What a binder needs to sit on a patch of arginine, lysine and grease

One arginine gives this binding site much of its character. It shares a short stretch of the target with two lysines, so that part of the surface carries a strong positive charge. A little further along the sequence, isoleucines, a leucine and a valine take over and the surface turns greasy. A binder has to satisfy both.

The target is a plasmid stabilization system protein from the Patescibacteria group. The binder is a minibinder of 94 residues. Every structure and every outcome below is computed; nothing has been measured in a lab.

Target sequence: MQHFLSKQFEKSFSKLSRGVKSKAIGQLTIFVVDHMDVRLNNHSLAGKWSNYRSINITGNIRAIYIEVNENTARFVDIGSHPKLYG

Starting binder: NDDDDDDDEFDKLLDQALRFFRLIQQAKGNKSAMRKLLKSNKDQIEKFIKFFEKQKEKLKAKPKPDKEEKDIIGGLALYMDLLKKIYKEFMEEQ

The predicted pose of the binder on its target:
Amino acid sequence: MQHFLSKQFEKSFSKLSRGVKSKAIGQLTIFVVDHMDVRLNNHSLAGKWSNYRSINITGNIRAIYIEVNENTARFVDIGSHPKLYG
Amino acid sequence: NDDDDDDDEFDKLLDQALRFFRLIQQAKGNKSAMRKLLKSNKDQIEKFIKFFEKQKEKLKAKPKPDKEEKDIIGGLALYMDLLKKIYKEFMEEQ
Repeated sequence: MQHFLSKQFEKSFSKLSRGVKSKAIGQLTIFVVDHMDVRLNNHSLAGKWSNYRSINITGNIRAIYIEVNENTARFVDIGSHPKLYG
Repeated sequence: NDDDDDDDEFDKLLDQALRFFRLIQQAKGNKSAMRKLLKSNKDQIEKFIKFFEKQKEKLKAKPKPDKEEKDIIGGLALYMDLLKKIYKEFMEEQ
């Protein structure tokens, strides 16, 4: 799966702790190889995030993306559950 | 004091990892752009790889490695494998 990172994603990423940044890079690498890898817990979202998907970064941190087409994803944000959904 | 500099280097390593990850994604599908990107950043990429291997060896040598350090090295290891494969593919020896 090809992907690119939005400006908002990069802004949110820059505020993450060192450990979370490392986890995010690791999870994004897994995503490039196999976006449905079980370690990602990749799943669709509902409500205001309908048409978007989520992958896990840490227990609290998620990365949100939308499929631009069958082979391309755009990551739109990263953060904790309250920041993203609340 | 001297060991505190290793933590600053680790933060720089993470910042560089995201920077190169982003740049590689932007050059995807364009072999000429990818080769130019890699050549322009050759020294930084090589320093990044060497520093990662140093941290990995330090962690491997610990009798009881810290969980956070283990997680950080583990997360970066997959990226490093991807970066090395891309680097070899486009930089070709001679």

The arginine is the target's R18, and the lysines are K21 and K23. In the starting model, the binder's helix 1 brings acids to them: D7 and D11 pair with R18, and D15 pairs with K21. Further along helix 1, F21 rests on the target's H3, L28 and V32, while R22 pairs with E10. Helix 3 covers the greasy side, with L76 and Y79 on I25, L78 on I30 and L82 on T29. Helix 2 makes no listed contact.

Each step below tests one mutation, or a few together, on the baseline, meaning the best design so far. A mutation joins the baseline only if the new design is predicted to be better.

Step 1. What happens when L76, on helix 3, becomes tyrosine (L76Y)?

Result: L76Y outperforms the baseline in silico and is carried forward. The old leucine packed on the target's I25. In the new model, Y76 makes a hydrogen bond to S22 through its backbone, and elsewhere D11 gains a salt bridge with K21. Tyrosine is large but partly polar, which may suit a spot between a greasy isoleucine and a polar serine.

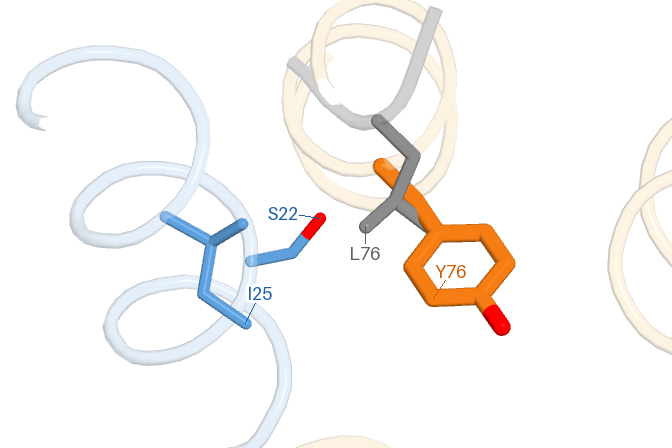
Close-up of L76Y, with the old side chain in gray, the new one in orange and the target's S22 and I25 in blue. Dashes in these pictures mark polar contacts in a single prediction; some don't hold up in repeat predictions, and the text doesn't count them.

Step 2. What do R22A, on helix 1, and Y79H, on helix 3, do together?

Result: a predicted gain, so both mutations join the baseline. R22 gives up its salt bridge with the target's E10, and A22 packs on L5 instead. H79 keeps the contact with I25 that Y79 had and adds a hydrogen bond to T29. Nearby, the binder's R19 now packs on E10, though L14 loses R18 and F21 loses L28. The new polar link to T29 may help, but the pair was tested together, so neither mutation can claim the gain.

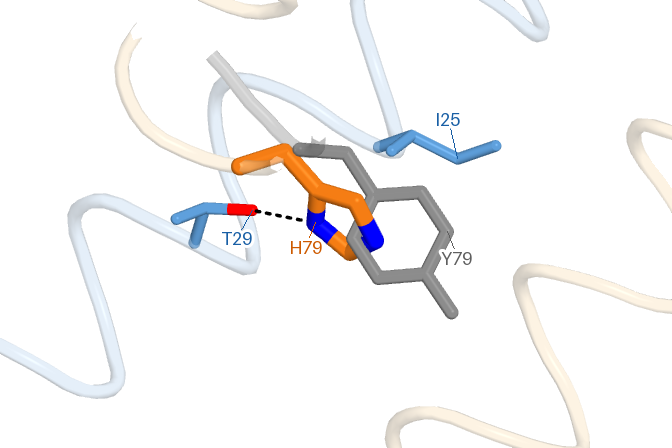
Close-up of Y79H, with the target's I25 and T29.

Step 3. How does the design respond to F51Y, on helix 2, combined with G75Q, on helix 3?

Result: the pair underperforms in silico by a wide margin, and the baseline stays as it was. Position 51 has no steady contact with the target before or after. G75 only grazes G26, whereas Q75 packs on K23. Meanwhile helix 1 loses several contacts: R19 with E10, F21 with H3, and Q25 with Q2. Glutamine is far bulkier than glycine and may disturb a close fit, although this step cannot separate the two mutations.

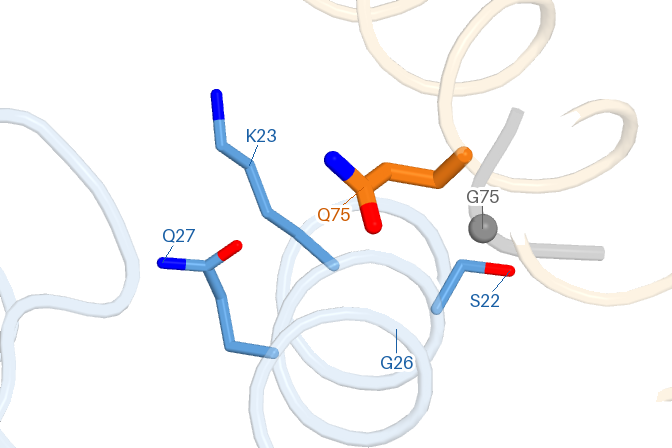
Close-up of G75Q, with the target's S22, K23, G26 and Q27.

Step 4. What is the effect of L18V and R19K, neighbors on helix 1?

Result: this pair brings a predicted gain and enters the baseline. L18 packed on the target's L5, F9 and F13; V18 keeps L5 and F13, lets go of F9 and reaches I25. K19 packs on E10 just as R19 did. L14 also regains R18, and H79 now packs on T29. Both swaps preserve the basic chemistry, greasy for greasy and positive for positive, which probably explains why the site accepts them. Their separate shares are unknown.

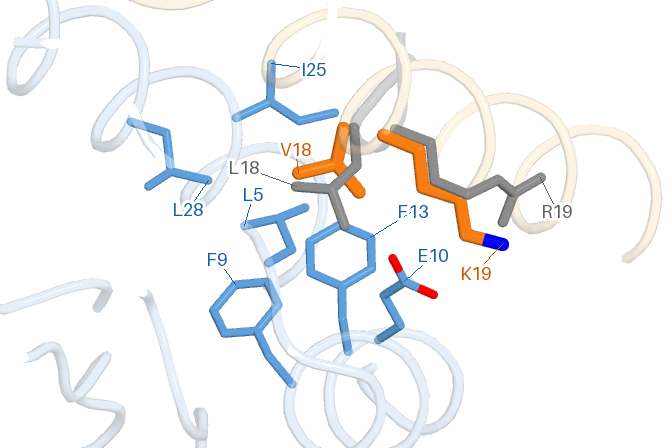
Close-up of L18V and R19K, with the target's L5, F9, E10, F13, I25 and L28.

Step 5. Does it matter if Q25, on helix 1, becomes valine (Q25V)?

Result: yes, Q25V alone outperforms the baseline in silico, and it is kept. Q25 packed on the target's Q2, H3 and V32. V25 holds on to V32 and exchanges the two polar neighbors for F4. The residues around it shift too: A22 moves from H3 to F4, F21 from H3 to L28, and Q26 now packs on H3. A greasy side chain is likely a better match for F4 and V32 than a polar one.

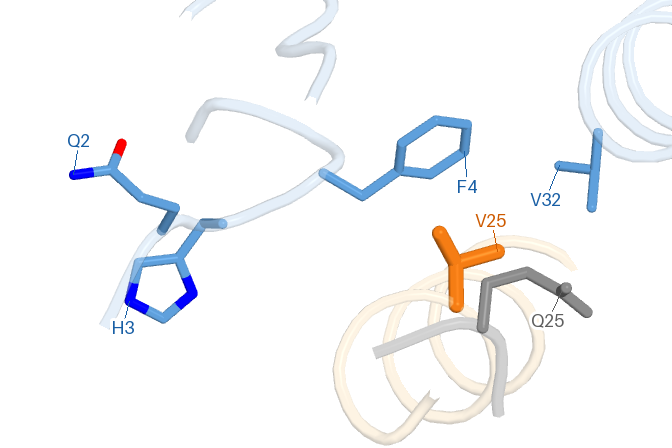
Close-up of Q25V, with the target's Q2, H3, F4 and V32.

Step 6. What if two helix 3 residues both become tyrosine, E68Y and I72Y?

Result: a large predicted loss, and neither mutation is kept. E68 had only a marginal contact with the target's T58, and Y68 has no steady one. I72 packed on G19, S22 and K23; Y72 keeps the first two but loses K23. On helix 1, A22 and V25 both come away from F4. Tyrosine is bulkier than isoleucine and may fit poorly at position 72, but the double change leaves that unproven.

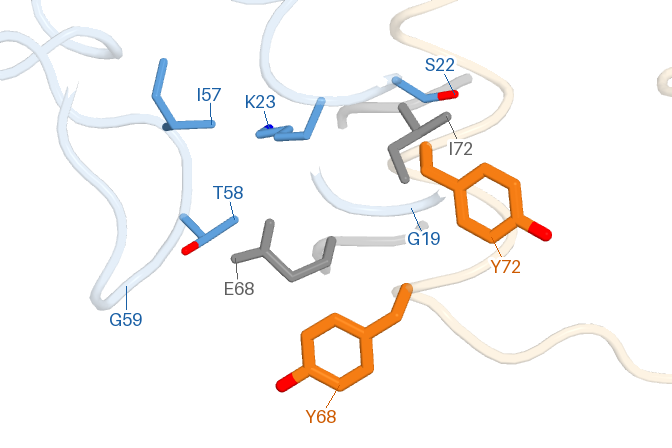
Close-up of I72Y and E68Y, with the target's G19, S22, K23, I57, T58 and G59.

Step 7. What follows from three changes at once: D5V in a loop, F51Y on helix 2 and M91I on helix 3?

Result: the trio is a predicted gain, and all three mutations are carried forward. None of these positions has a steady contact with the target, before or after. The only listed shifts are losses, F10 from R18 and F52 from I25. The contacts therefore do not explain the improvement, and nothing here shows which of the three matters.

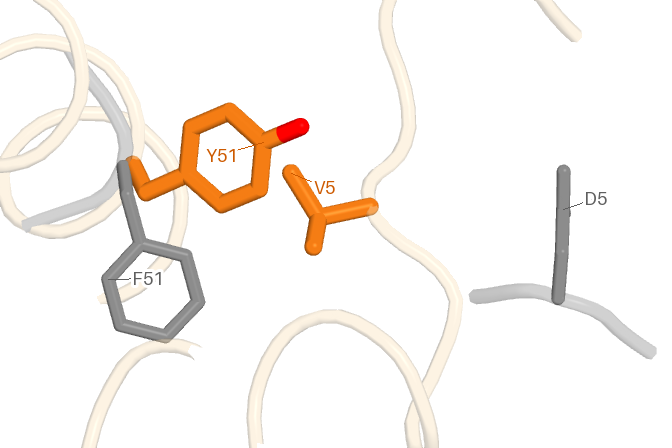
D5V and F51Y, with the old binder laid onto the new pose; no target residue is close enough to be drawn.

Step 8. How does G75Q fare on helix 3 when L82Y is made alongside it?

Result: the pair underperforms in silico, a plain loss, and the baseline holds. Judged by contacts alone this is surprising. Q75 packs on the target's K23 and G26 and hydrogen bonds to Q27, where G75 barely met G26. Y82 packs on T29, V32 and V33, where L82 only brushed T29. On the other side of the ledger, D71 no longer packs on K23. Two larger side chains may be straining the fit, but the contacts do not settle it.

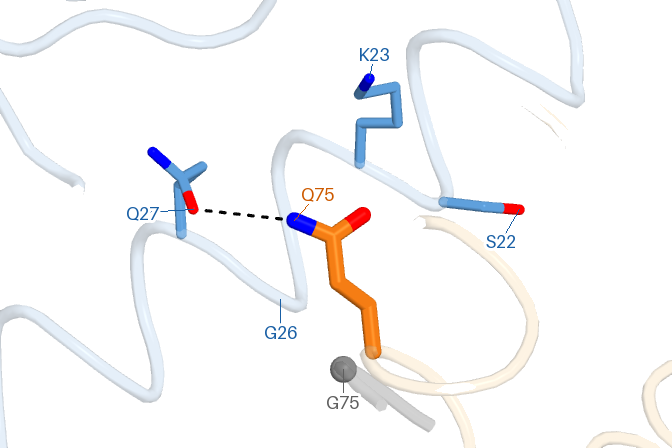
Close-up of G75Q, with the target's S22, K23, G26 and Q27.

Step 9. What does trimming L78, on helix 3, to alanine (L78A) do?

Result: L78A causes a large predicted loss and is dropped. L78 packs on the target's T29 and I30. A78 loses I30 and has only a faint contact with T29. No other contact shifts are listed, so the likely reason is simple: alanine is too small to cover this greasy spot.

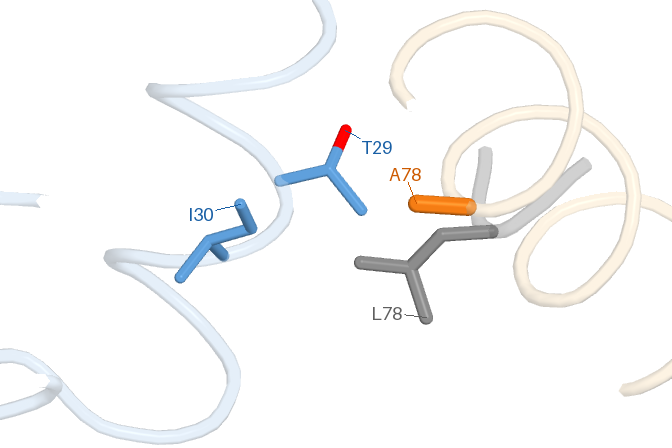
Close-up of L78A, with the target's T29 and I30.

Step 10. What happens with D11N, on helix 1, and Q55E, on helix 2?

Result: the design comes out level with the baseline, which stays unchanged. D11 packs on the target's R18 and forms a salt bridge with K21; N11 keeps only a hydrogen bond to K21. E55, at a position that had no steady contact, now forms a salt bridge with R18. D7 stops packing on R18, and the binder's K58 comes close to that arginine with the same charge. One charge pair lost and another gained may roughly cancel out.

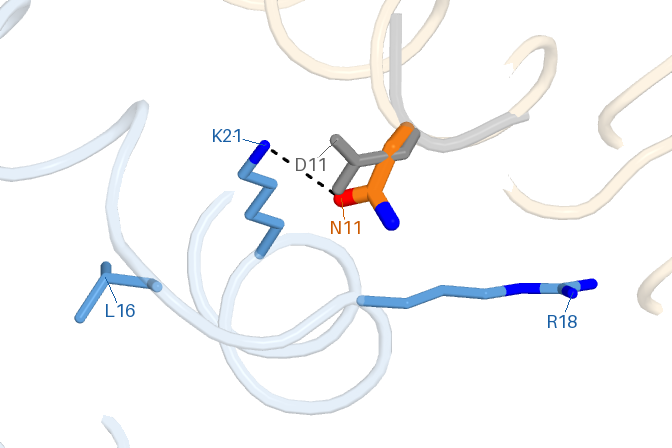
Close-up of D11N, with the target's L16, R18 and K21.

Step 11. And D11N together with G75Q, on helix 3?

Result: a large predicted loss, so the baseline is kept. N11 again hydrogen bonds to the target's K21 without the packing on R18, and Q75 packs on G26. On helix 1, A22 and V25 leave F4 for H3 and Q2, and F21 loses L28. Since D11N came out level in its earlier pairing, the bulk added at position 75 is the likelier culprit, though this step alone does not prove it.

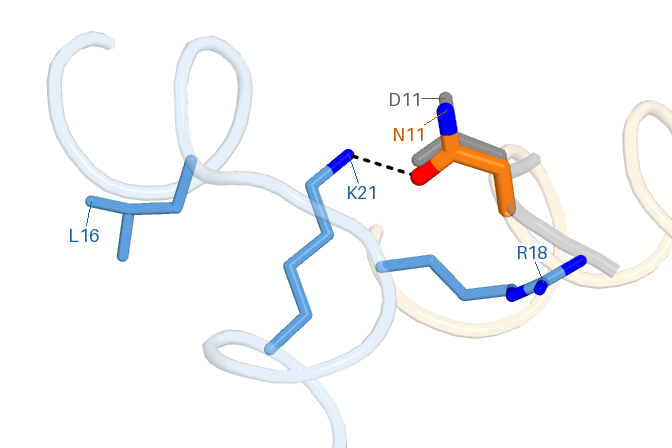
Close-up of D11N, with the target's L16, R18 and K21.

Step 12. What if D71, on helix 3, becomes methionine (D71M)?

Result: D71M underperforms in silico by a wide margin and is not kept. D71 both packs on the target's K23 and forms a salt bridge with it. M71 still packs there, but the salt bridge is gone. I72 also loses G19 and S22, and V25 loses V32. The missing negative charge opposite a lysine is the most likely cause.

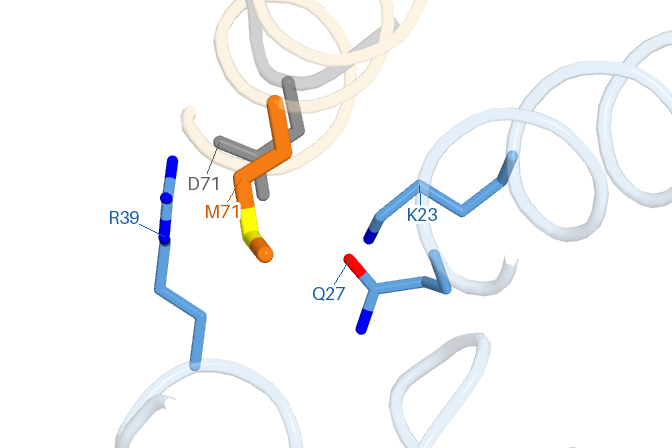
Close-up of D71M, with the target's K23, Q27 and R39.

Step 13. How does the design take two serines, F10S on helix 1 and Y76S on helix 3?

Result: badly, with a large predicted loss, and the baseline does not move. F10 had only weak contact with the target's R18 and S22, and S10 has even less. Y76 packs on S22 and hydrogen bonds to it, while S76 scarcely reaches it. L14 also loses I25, and I72 loses K23. Serine is probably too small to do tyrosine's work at position 76, but F10S may have contributed.

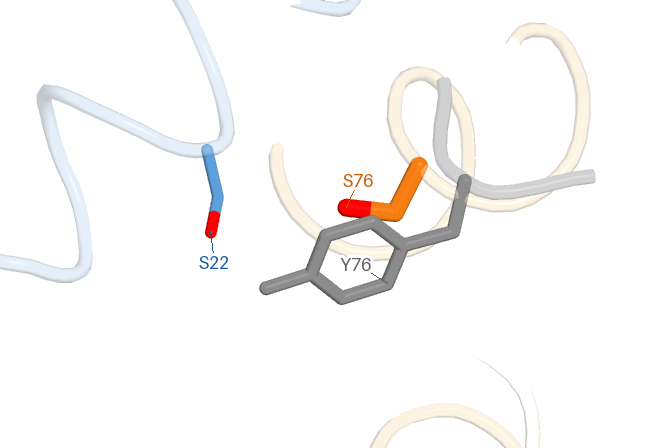
Close-up of Y76S, with the target's S22.

Step 14. What do L14M, on helix 1, and H79F, on helix 3, change?

Result: the combination brings a large predicted loss, and both are discarded. M14 packs on the target's K21 and I25 as L14 did, but exchanges R18 for S22. F79 still packs on I25 but loses H79's hydrogen bond to T29. I72 also drops K23. Phenylalanine's side chain cannot form the hydrogen bond that histidine made, which may be part of the cost.

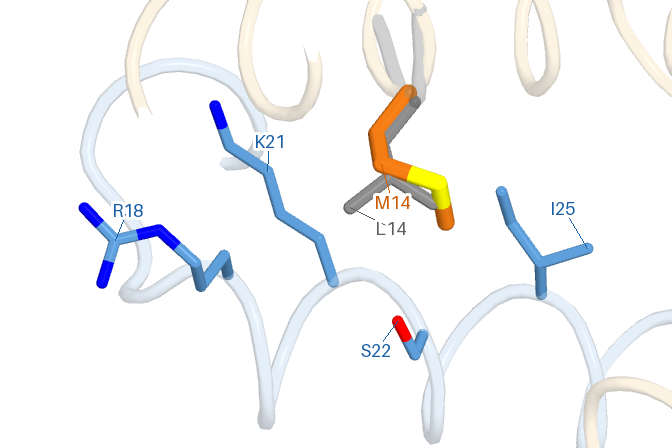
Close-up of L14M, with the target's R18, K21, S22 and I25.

Step 15. What becomes of the design with D8P, on helix 1, and L82Y, on helix 3?

Result: a plain predicted loss leaves the baseline in place. Position 8 has no steady contact with the target in either model. Y82 again packs on T29, V32 and V33, far more than L82 touches, and F21 gains F4. Against that, D7 loses its salt bridge with R18. Losing that charge pair may outweigh the new packing.

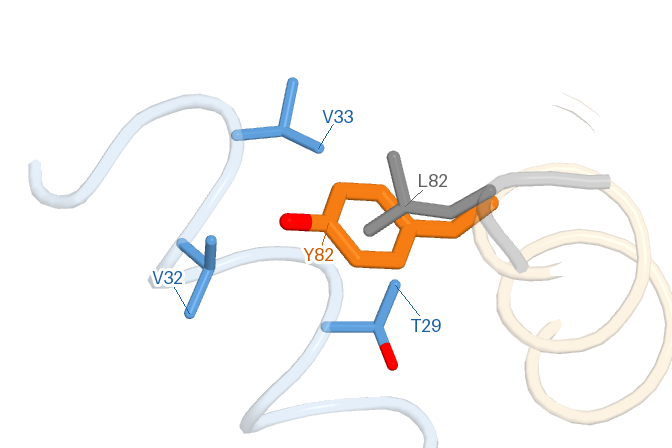
Close-up of L82Y, with the target's T29, V32 and V33.

Step 16. What does Q55E, on helix 2, do by itself?

Result: next to nothing, as the design ranks about even with the baseline, which is retained. Neither Q55 nor E55 has a steady contact with the target, and the salt bridge to R18 seen in the earlier pairing does not appear here. With no lasting partner, the added charge probably has little to act on.

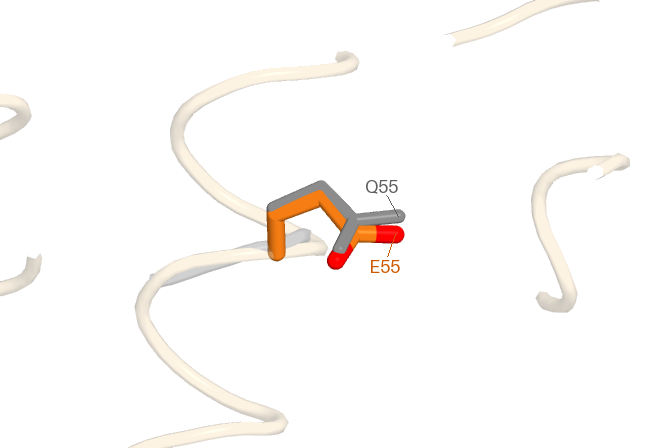
Close-up of Q55E; no target residue is close enough to be drawn.

Step 17. What does G75Q, on helix 3, do with no other mutation beside it?

Result: G75Q on its own is a large predicted loss, and G75 stays. Q75 packs on the target's K23 and G26, more than G75 manages. Yet A22 and V25 lose F4, and Q26 exchanges its packing on H3 for a hydrogen bond to that residue's backbone. A long side chain where glycine has none may crowd the interface and shift contacts elsewhere.

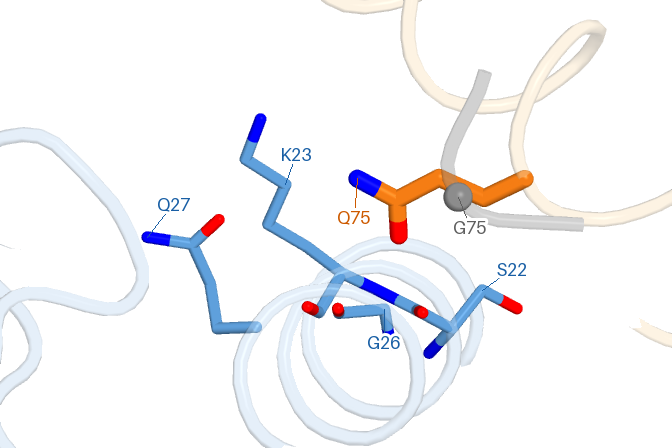
Close-up of G75Q, with the target's S22, K23, G26 and Q27.

Step 18. What is the result of K19N, on helix 1, with E68L, on helix 3?

Result: the pair falls far behind the baseline in silico and is rejected. K19 packs on the target's E10, while N19 barely meets it. E68 forms a salt bridge with K23, and L68 has no steady contact. D11 also loses its packing on R18, and Y76 its hydrogen bond to S22. Both mutations remove a charge that faced an opposite one, a plausible reason for the loss, though their shares cannot be told apart.

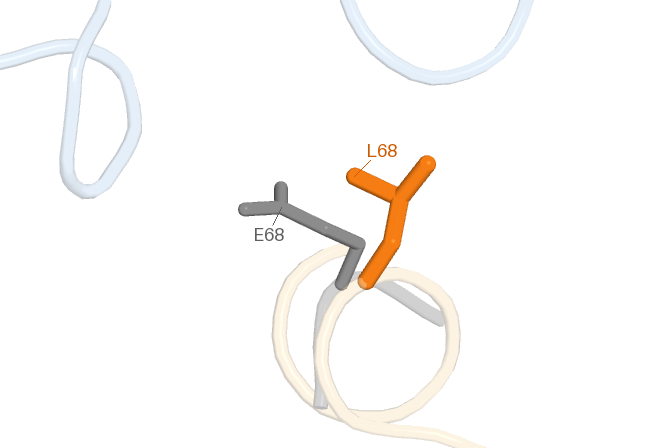
E68L, with the old binder laid onto the new pose; no target residue is close enough to be drawn.

Step 19. Does F48, on helix 2, tolerate a change to threonine (F48T)?

Result: no, F48T gives a large predicted loss, and the baseline stands. Position 48 has no steady contact with the target in either model, so the cause is not direct. The effects appear on helix 3, where D71 loses both its packing and its salt bridge with K23, and L78 loses T29. Perhaps the large greasy phenylalanine helps support the binder's own fold.

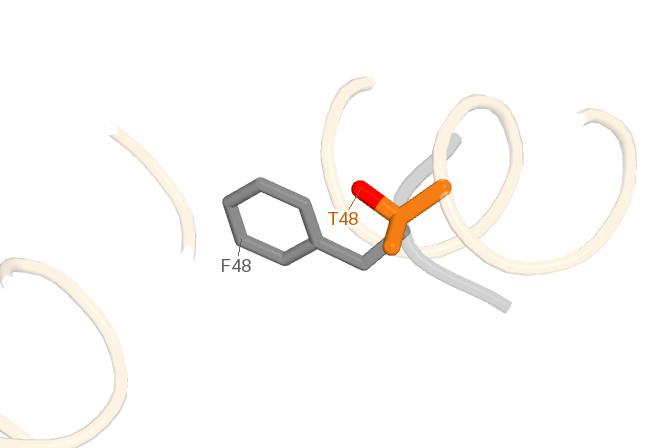
Close-up of F48T; no target residue is close enough to be drawn.

The best design overall is therefore the baseline set at step 7. It carries L76Y, R22A, Y79H, L18V, R19K, Q25V, D5V, F51Y and M91I, and it is predicted to be far better than the starting design.

Final binder: NDDDVDDDEFDKLLDQAVKFFALIVQAKGNKSAMRKLLKSNKDQIEKFIKYFEKQKEKLKAKPKPDKEEKDIIGGYALHMDLLKKIYKEFIEEQ

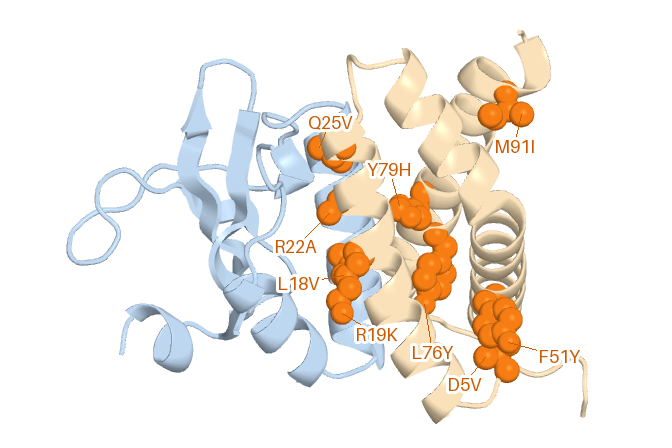
The whole final complex, with the target in pale blue, the binder in pale orange and the side chains that differ from the start as orange spheres.

What does this target want from a binder? First, the predictions favor negative charge facing R18, K21 and K23. In the final model D7 pairs with R18, D11 and D15 with K21, and E68 and D71 with K23. The case is clearest at D71, where methionine alone was costly. D11 looks more forgiving, since asparagine came out level when paired with Q55E. E68 was only changed alongside other residues, so its own weight is uncertain. Facing E10, a positive side chain at position 19 looks suitable, and both arginine and lysine pack there.

Second, the greasy stretch favors greasy side chains of the right size. Valine at 25 is favored over glutamine, against F4 and V32. Leucine at 78 is needed to cover T29 and I30, and alanine falls short. Valine at 18 and alanine at 22 belong to winning pairs, so the support for them is shared. Isoleucine at 72 and leucine at 14 are the safer choices, though their replacements were only tested in pairs.

Third, the border between the two zones favors side chains that can both pack and hydrogen bond. Tyrosine at 76, beside S22, is favored over leucine on its own evidence. Histidine at 79, touching I25 and T29, looks promising, but was never tested alone.

The main thing to avoid is bulk at position 75. Glutamine there lost alone and in every combination, even while touching more of the target. Tyrosine at 82 also added contacts and was on the losing side both times, though never alone. More contact is not automatically a better predicted interface. Finally, F48 is worth keeping even though it never touches the target, while position 55 appears free to vary between glutamine and glutamate.